# Reading a nanobody interface, one mutation at a time

The target is a nucleotide modification associated domain-containing protein: MSEGHPEFLRILKEMSDLHKKKSADYGVADDIFLNIRQSSDWGVEPWVGAMVRAGDKVVRLKAAASGSELKNEGVEDSLMDLAAYAMIALALYREGKSKNAAN

The starting binder is a nanobody (VHH) of 120 residues: DVQLVESGGGLVQAGGSLRLSCAASGFTFSFYEMYWGRQAPGKGREWVSGINSDGSIIFYASSVKGRFTISRDNAKNTLYLQMNNLKPEDTALYYCARDSGRFWNREIYWGQGTQVTVSS

Here is the predicted structure of the unmutated complex.
């Protein structure tokens, strides 16, 4: 029996399914984390790079909330991307904590 | 239609300076991370510098850090690259690039490029 809000749980499943599909399509060398890992190449921690991308989505969403017309990427797409960047930021942050704890 | 038009390239002596510009149109410039890339003859394309949507966070390749300065003017839809203390190894076709910012499907839109040639 499912507990919790039905739409919230549906969105979690959609994100899980999309992640699995994209991970299978790209593999490790071309995974969807590649552009986030560029942040470490520029001297910032990977989770901070994800946070920067999340911040850019918030800028876009604030503009939409103020009545700006969004082109090329609508509100729903921006919300999905924001959620994804937050999840990967957490994953990358935990990766860093595990490395530090092993010291 | 998305367009990125680079300008400001040319021939310059080693130790000199150039300022590249990239005029953007066909999209809301202030929503996107922007990059400069370059490609030297017979070599692969490499990233040079990047800047987030509001300019608050800036990235440089180690080979250009301290010599190049990226900036953007969101009111003019223009990306800039100030290149100082140029070296012959900086010779390349320089490209403006827009990162889609899409987590699930990253797409990079590249301009046509502007040639920079640094002579000894």
């Amino acid at each position: 029996m499912s507990e919790g809000h039905p739409e919230f749980l549906r969105i979690l499943k959609e994100m899980s399914d999309l992640h699995k599909k994209k991970s299978a399509d790209y593999g490790v060398a071309d995974d969807i984390f590649l552009n986030i890992r560029q942040s470490s190449d520029w001297g910032v921690e990977p989770w901070v790079g994800a946070m920067v991308r999340a911040g850019d989505k918030v800028v876009r969403l604030k503009a939409a909330a103020s009545g700006s017309e969004l082109k090329n990427e609508g509100v729903e797409d921006s919300l999905m991307d924001l959620a994804a960047y937050a999840m990967i930021a957490l994953a990358l942050y935990r990766e860093g904590k595990s490395k530090n704890a092993a010291n | 239609d998305v367009q990125l038009v680079e300008s400001g390239g040319g021939l310059v002596q080693a130790g000199g300076s150039l300022r590249l510009s990239c005029a953007a149109s066909g999209f809301t410039f202030s929503f996107y991370e922007m990059y400069w890339g370059r490609q030297a003859p017979g070599k692969g394309r490499e990233w040079v510098s990047g800047i987030n949507s509001d300019g608050s966070i800036i990235f440089y390749a180690s080979s250009v850090k301290g010599r190049f300065t990226i900036s953007r003017d969101n009111a003019k839809n223009t990306l800039y690259l100030q290149m100082n203390n140029l070296k012959p190894e900086d010779t390349a076709l320089y490209y403006c690039a827009r990162d889609s910012g899409r987590f699930w499907n990253r797409e990079i839109y590249w301009g046509q490029g502007t040639q920079v040639t640094v002579s000894s």

The site is mostly helical. It offers nonpolar surface around target Trp42 and Val52, a charged stretch including Arg53, Asp56 and Lys57, an acidic group of Glu73, Asp77 and Asp81, and more nonpolar surface at Leu18, Ala84, Tyr85 and Ile88. The binder approaches with all three of its variable loops, CDR1, CDR2 and CDR3, and with Trp47 from its framework. Residues are numbered sequentially along each chain, without an antibody numbering scheme.

All structures and outcomes here are computed, and none reflects a measured affinity. Each candidate adds a binder mutation to the current lead, the best design so far, and is compared with it.

## 1. Arg102→Asn

What happens when the long, charged arginine at CDR3 position 102 becomes a short, neutral asparagine?

Prediction: The candidate ranks lower, and the starting design remains the current lead. Binder Arg102 lies against target Glu73, Asp77 and Asp81, forming a salt bridge with Asp81 despite the nearby positive charge of target Lys57. Asparagine cannot be placed reliably in the model, so the lost charge pairing is only a likely explanation.

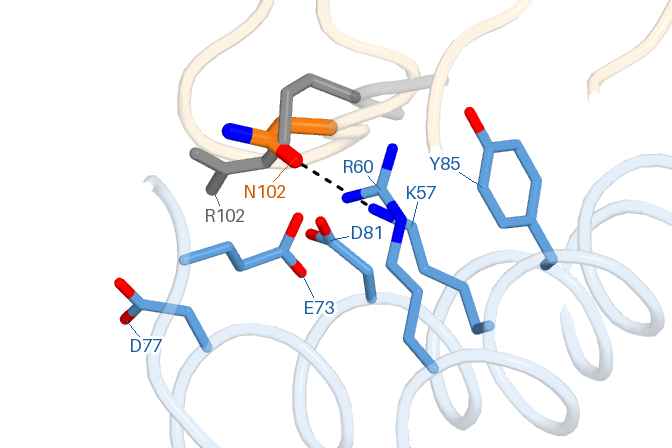
Arg102→Asn near target Lys57, Glu73, Asp77 and Asp81, with the old side chain in gray, the new one in orange and target residues in blue. The close-ups each come from a single predicted structure, whose polar contacts are dashed; some don't hold up in repeat predictions, and the text doesn't count them.

## 2. Arg102→Leu

How does hydrophobic leucine fare at the same position?

Prediction: It scores far below the current lead, so arginine stays. Leucine's placement is too uncertain to assign contacts. Chemically, it can mimic part of arginine's hydrocarbon stem, but it has nothing to offer the carboxylate of target Asp81.

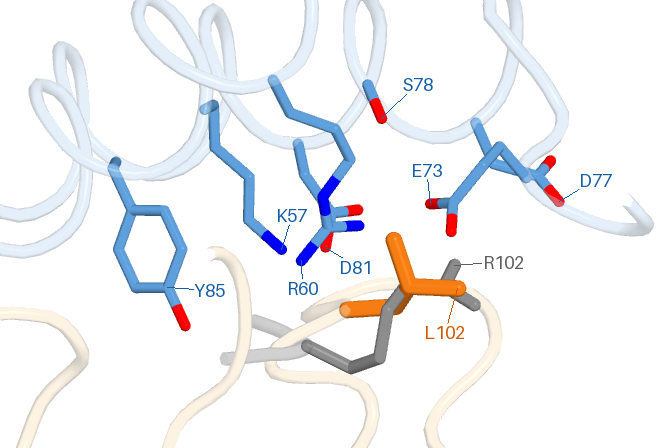
Arg102→Leu with target Lys57, Glu73, Asp77, Asp81 and Tyr85.

## 3. Arg102→Tyr

And what of tyrosine, which combines a large ring with a polar tip?

Prediction: This candidate is predicted to bind far more weakly and is set aside. Again the model gives no dependable position for the new residue. Tyrosine can donate a hydrogen bond, but the result suggests that size and polarity cannot stand in for a positive charge beside the target's acidic residues.

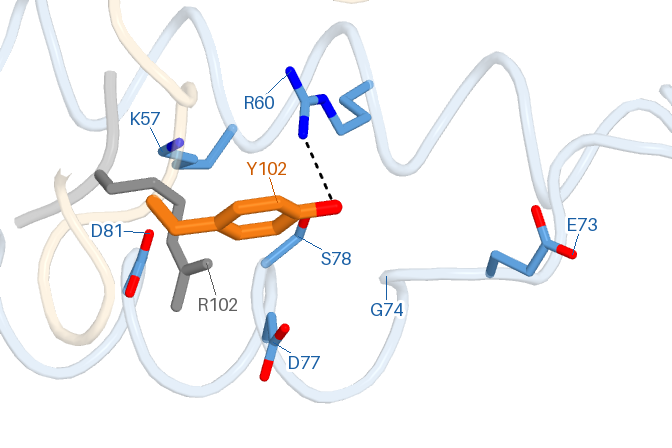
Arg102→Tyr among target Lys57, Arg60, Glu73, Asp77 and Asp81.

## 4. Gly50→Met

What follows when Gly50 in CDR2 gains the long side chain of methionine?

Prediction: The modelled interaction gets stronger, and this candidate becomes the current lead. Glycine only grazes target Trp42, whereas methionine rests against it. A flexible, nonpolar chain suits an indole ring and probably fills unused space.

Elsewhere, binder Phe59 gains contact with target Val52 as binder Asn52 loses it. Binder Trp104 reaches target Lys22, and binder Phe103 leaves target Ile32.

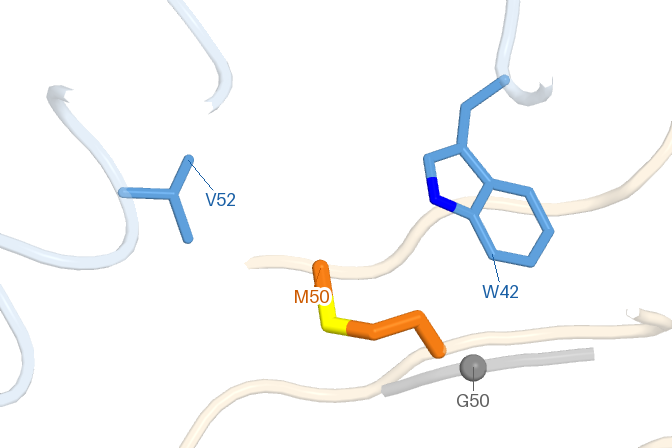
Gly50→Met beside target Trp42 and Val52.

## 5. Glu33→Tyr

How does the design respond when acidic Glu33 in CDR1 becomes tyrosine?

Prediction: It ranks lower, and the mutation is dropped. Glutamate sits unfavorably close to another negative charge, target Asp56. Tyrosine removes that repulsion but makes only glancing contact with Asp56, and binder Met50 loses its packing against target Trp42. The bulky ring may disturb more than the charge removal repays.

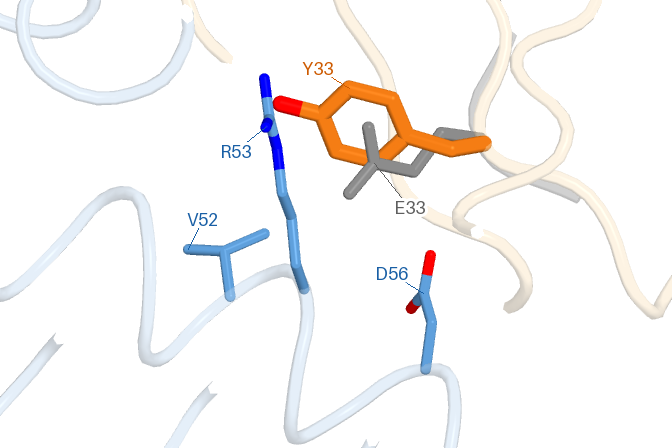
Glu33→Tyr with target Val52, Arg53 and Asp56.

## 6. Arg102→Ile

With Met50 in place, what does branched, nonpolar isoleucine do at binder position 102?

Prediction: The modelled interaction gets much weaker, so Arg102 is kept. The salt bridge to target Asp81 disappears, and isoleucine merely brushes target Lys57, Asn72, Glu73, Asp81 and Tyr85. A new hydrogen bond from binder Trp47 to target Gln38 does not make up the difference. Arginine's reach and charge both appear to matter.

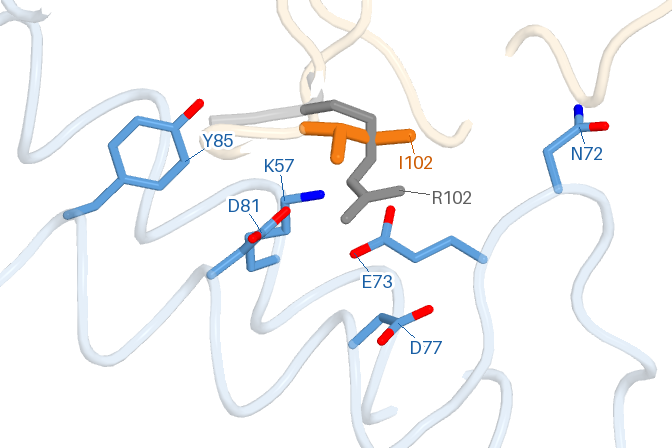
Arg102→Ile near target Lys57, Asn72, Glu73, Asp81 and Tyr85.

## 7. Ser53→Arg

What if the small serine at CDR2 position 53 becomes arginine?

Prediction: The candidate scores far below the current lead and is discarded. Serine hydrogen-bonds to target Asp56 through both backbone and side chain. Arginine lies against target Asp56 and Val59 but keeps neither bond and forms no salt bridge.

Binder Tyr35 and Met50 also lose target Trp42, and binder Phe59 loses target Val52, as though the larger residue pries this side away. Gains in CDR3, including a salt bridge from Arg102 to target Asp77, do not compensate.

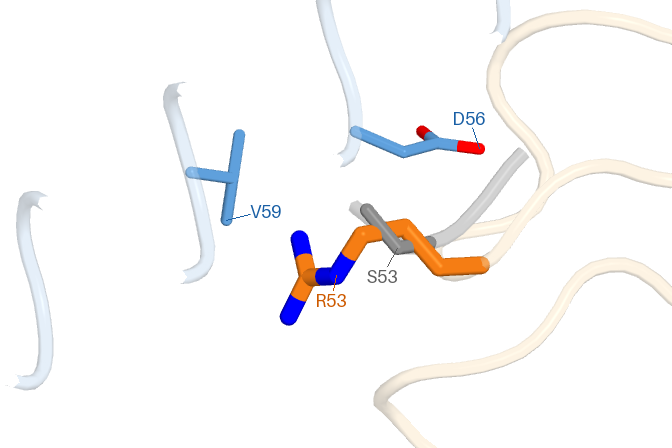
Binder Ser53→Arg beside target Asp56 and Val59.

## 8. Phe103→Val

What is the effect of trimming Phe103 in CDR3 to valine?

Prediction: The candidate is predicted to bind more tightly and takes over as the current lead, carrying Gly50→Met/Phe103→Val. Both residues contact target Asp81, Ala84 and Tyr85, but valine gives up target Ile88 and picks up Ile32. The compact side chain may settle more easily here, although this exchange of contacts does not clearly explain the gain.

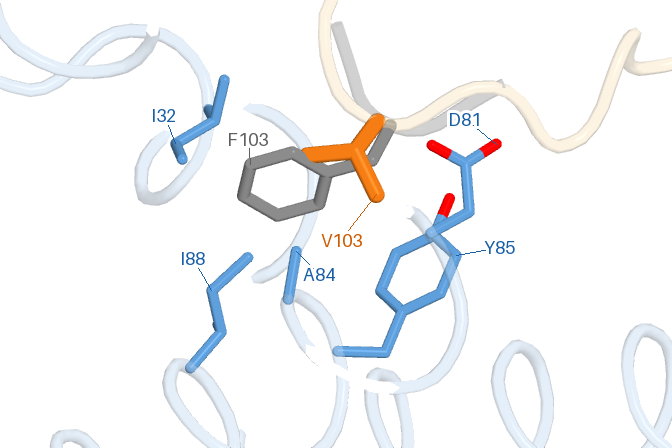
Phe103→Val with target Ile32, Asp81, Ala84, Tyr85 and Ile88.

## 9. Ser53→Ala

Does anything change when binder Ser53 loses its hydroxyl and becomes alanine?

Prediction: The ranking is about the same, and serine stays. Alanine loses the side-chain hydrogen bond to target Asp56 but preserves the backbone bond and the packing. Set beside the arginine result, this suggests that small size and a close backbone approach count for more than the hydroxyl.

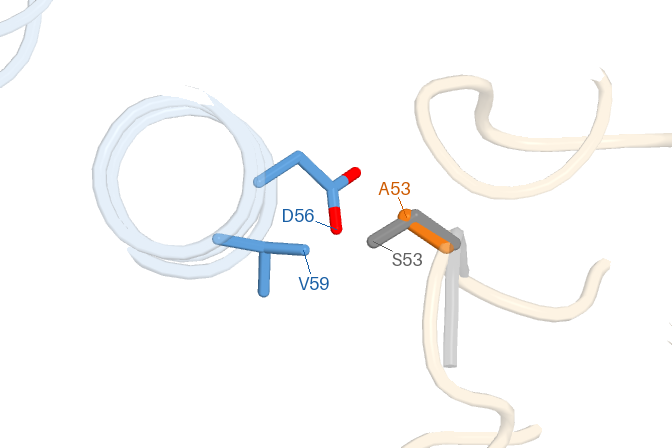
Ser53→Ala next to target Asp56 and Val59.

## 10. Arg106→Pro

How does CDR3 take a rigid proline in place of Arg106?

Prediction: The candidate scores about level with the current lead and is not adopted. Arginine contacts target Asn35 and sits near the like charge of target Arg53, while proline rests on target Tyr26.

Binder Tyr35 gains a hydrogen bond to target Arg53, and the backbone of binder Trp104 gains one to target Tyr26, but binder Gly101 loses its bond to target Tyr85. These and other shifts may cancel out.

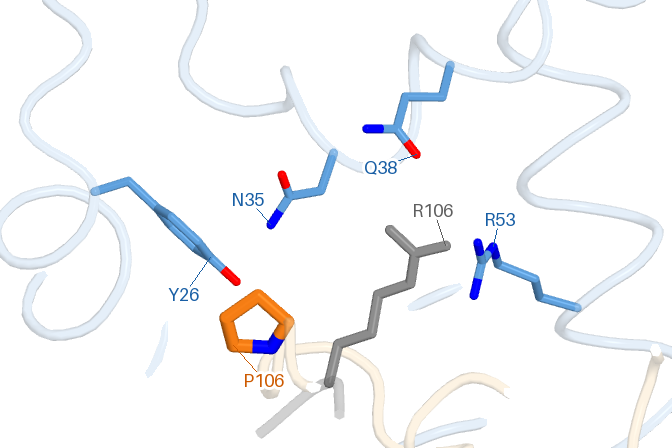
Arg106→Pro among target Tyr26, Asn35, Gln38 and Arg53.

## 11. Arg106→Glu

What does reversing the charge at that position with glutamate do?

Prediction: The modelled interaction is essentially unchanged, and the current lead stands. Glutamate touches target Tyr26 and Asn35 and removes the repulsion with target Arg53, yet forms no salt bridge to it. Neighboring CDR3 residues gain some contacts and lose others. Charge seems to matter little at position 106.

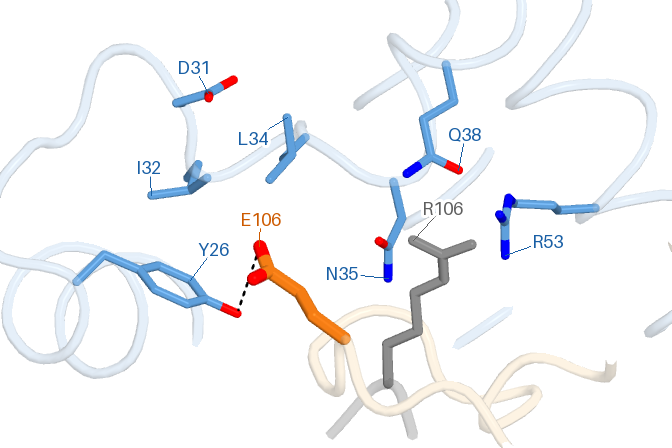
Arg106→Glu with target Tyr26, Ile32, Asn35 and Arg53.

## 12. Glu33→Ser

How does a small, polar serine compare with glutamate at CDR1 position 33?

Prediction: It ranks higher, and Ser33 joins Met50 and Val103 in the current lead. The repulsion with target Asp56 gives way to hydrogen bonds from both backbone and side chain. Tyrosine also removes the charge yet ranks lower, so the benefit probably depends on a residue that fits and bonds.

Further off, binder Trp47 bonds to target Gln38, and the Val103 backbone to target Asp81. Binder Trp104 trades target Met15 for His19, while binder Gly101 and Val103 lose target Tyr85 and Ile32, respectively.

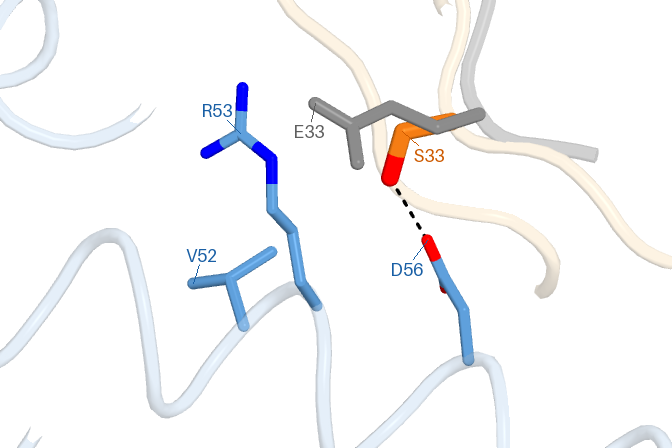
Glu33→Ser near target Val52, Arg53 and Asp56.

## 13. Val103→Trp

What happens when CDR3 position 103 grows from valine to tryptophan?

Prediction: Expected binding hardly moves, so valine is retained. Tryptophan keeps the packing on target Asp81, Ala84 and Tyr85 and extends to Leu18, His19, Lys22, Ile32, Phe33 and Ile88. However, its backbone bond to Asp81 goes, binder Trp104 loses target Leu18 and His19, and binder Arg102 loses target Glu73. The ring seems partly to take over surface that its neighbor already covers.

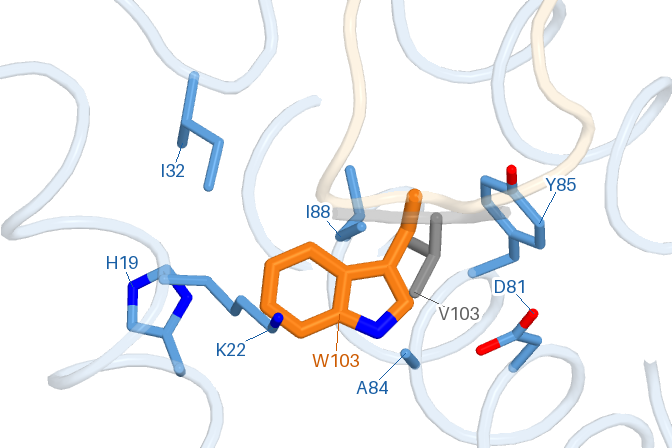
Val103→Trp with target His19, Lys22, Ile32, Asp81, Tyr85 and Ile88.

## 14. Arg106→Thr

Where does a short, neutral threonine at binder position 106 rank?

Prediction: It roughly ties with the current lead, which keeps arginine. In this lead, Arg106 packs against target Tyr26 and Asn35 and bonds to both through its backbone. Threonine preserves all of that, losing a hydrogen bond to the backbone of target Asp31 and adding contact with target Ile32. The side chain again looks replaceable.

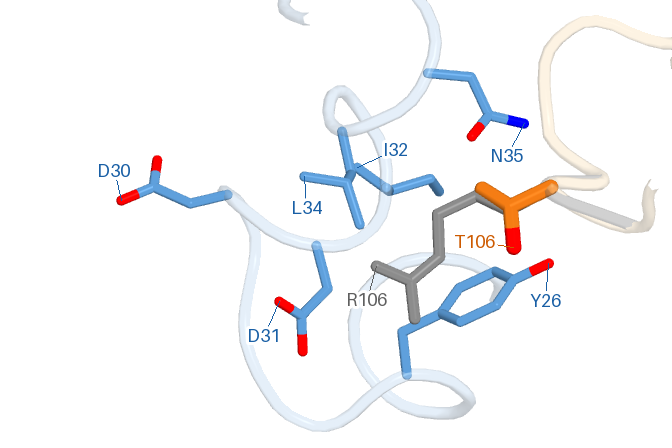
Arg106→Thr beside target Tyr26, Asp31, Ile32 and Asn35.

## 15. Ser53→Lys

What does lysine, positive like arginine but slimmer, do in place of binder Ser53?

Prediction: This candidate is predicted to bind much more weakly and goes no further. Lysine contacts target Val59 but loses serine's hydrogen bonds and packing with Asp56. Binder Arg102 gains contact with target Asp77 without rescuing the result. An opposite charge apparently helps little when the side chain is too long for the space.

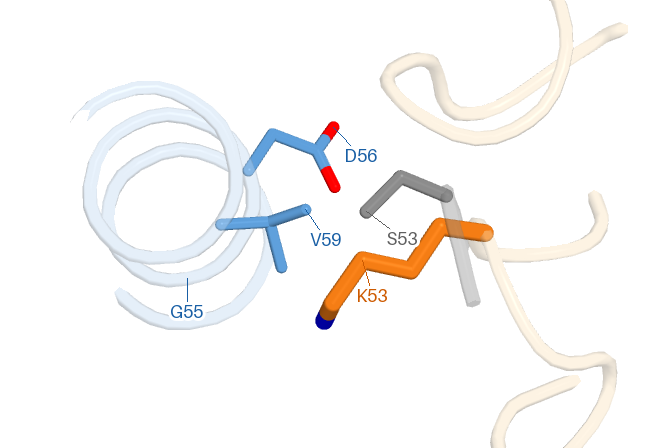
Ser53→Lys with target Gly55, Asp56 and Val59.

## 16. Ile57→Ala

What comes of shortening Ile57 in CDR2 to alanine?

Prediction: The two designs score about alike, and isoleucine remains. Alanine still reaches target Val52, and binder Asp54 gains contact with target Val59. Isoleucine's extra carbons may contribute little, or the new contact may offset their loss.

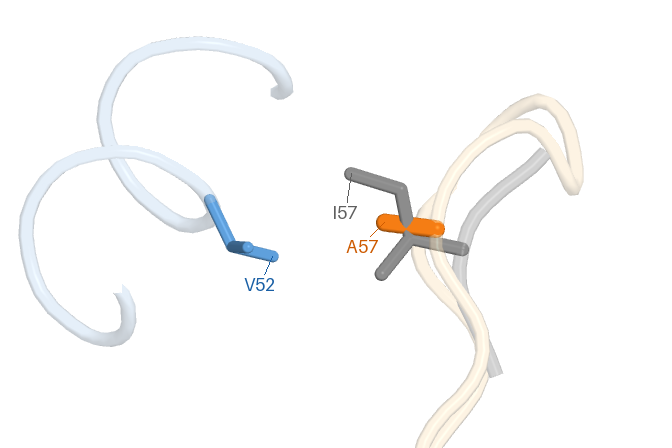
Ile57→Ala next to target Val52.

## 17. Gly101→Ile

How does the design fare when Gly101 in CDR3 becomes isoleucine?

Prediction: The modelled interaction gets weaker, so glycine is kept. Isoleucine retains the backbone hydrogen bond to target Lys57, packs against that residue and adds a backbone bond to target Tyr85. Binder Arg102 also gains target Asp77. These contacts do not explain the decline, though a branched residue might strain a loop shape that glycine adopts easily.

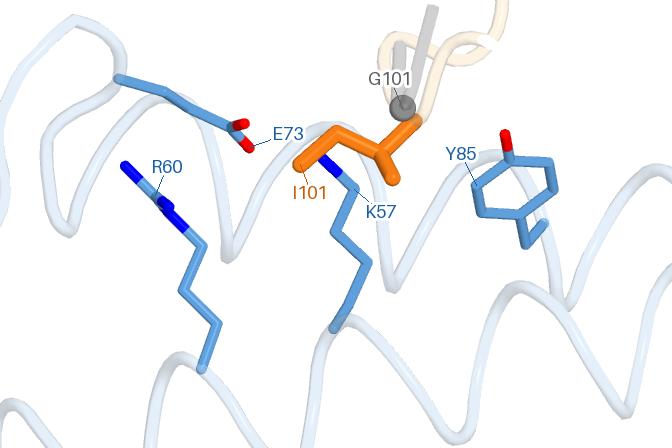
Gly101→Ile among target Lys57, Arg60, Glu73 and Tyr85.

## The resulting design

The best design overall carries Glu33→Ser/Gly50→Met/Phe103→Val and ranks far higher than the start.

Its sequence is: DVQLVESGGGLVQAGGSLRLSCAASGFTFSFYSMYWGRQAPGKGREWVSMINSDGSIIFYASSVKGRFTISRDNAKNTLYLQMNNLKPEDTALYYCARDSGRVWNREIYWGQGTQVTVSS

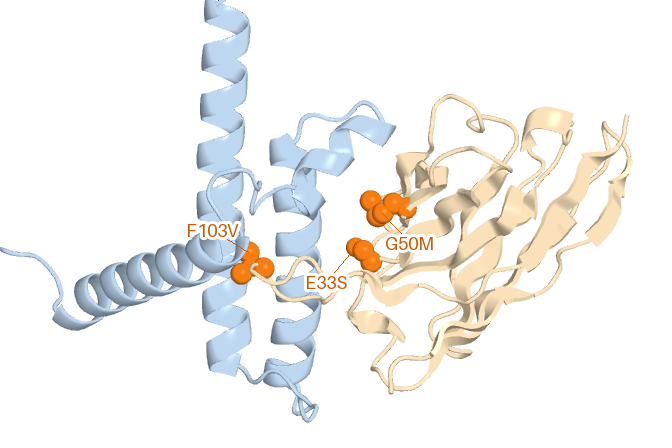
The whole final complex, with the target in pale blue, the binder in pale orange and the side chains from Glu33→Ser/Gly50→Met/Phe103→Val as orange spheres.

## What this target wants from a binder

In CDR3, the predictions favor a long, positive side chain at position 102, where arginine pairs with target Asp81. They prefer glycine to isoleucine at 101 and valine to phenylalanine at 103, although tryptophan does about as well as valine, so smallness alone is no rule there.

Around target Asp56, they favor small residues able to hydrogen-bond at close range: serine at binder position 33, and serine or alanine at 53. Target Trp42 is best served by nonpolar packing, with binder Met50 joining Tyr35, Trp47 and Phe59.

Other modelled contacts are untested by mutation. Binder Asp99 forms a salt bridge with target Arg53, binder Phe31 covers target Arg60, Ala63 and Leu70, and binder Trp104 spreads across the surface around target Leu18 and Ala84. Binder positions 57 and 106 tolerate the substitutions tried.

The predictions argue against replacing Arg102 with a neutral residue, putting long, basic side chains at binder position 53, or using glutamate or bulky tyrosine at 33. They favor side chains matched to the local space and charge, and added contacts alone do not ensure a higher rank.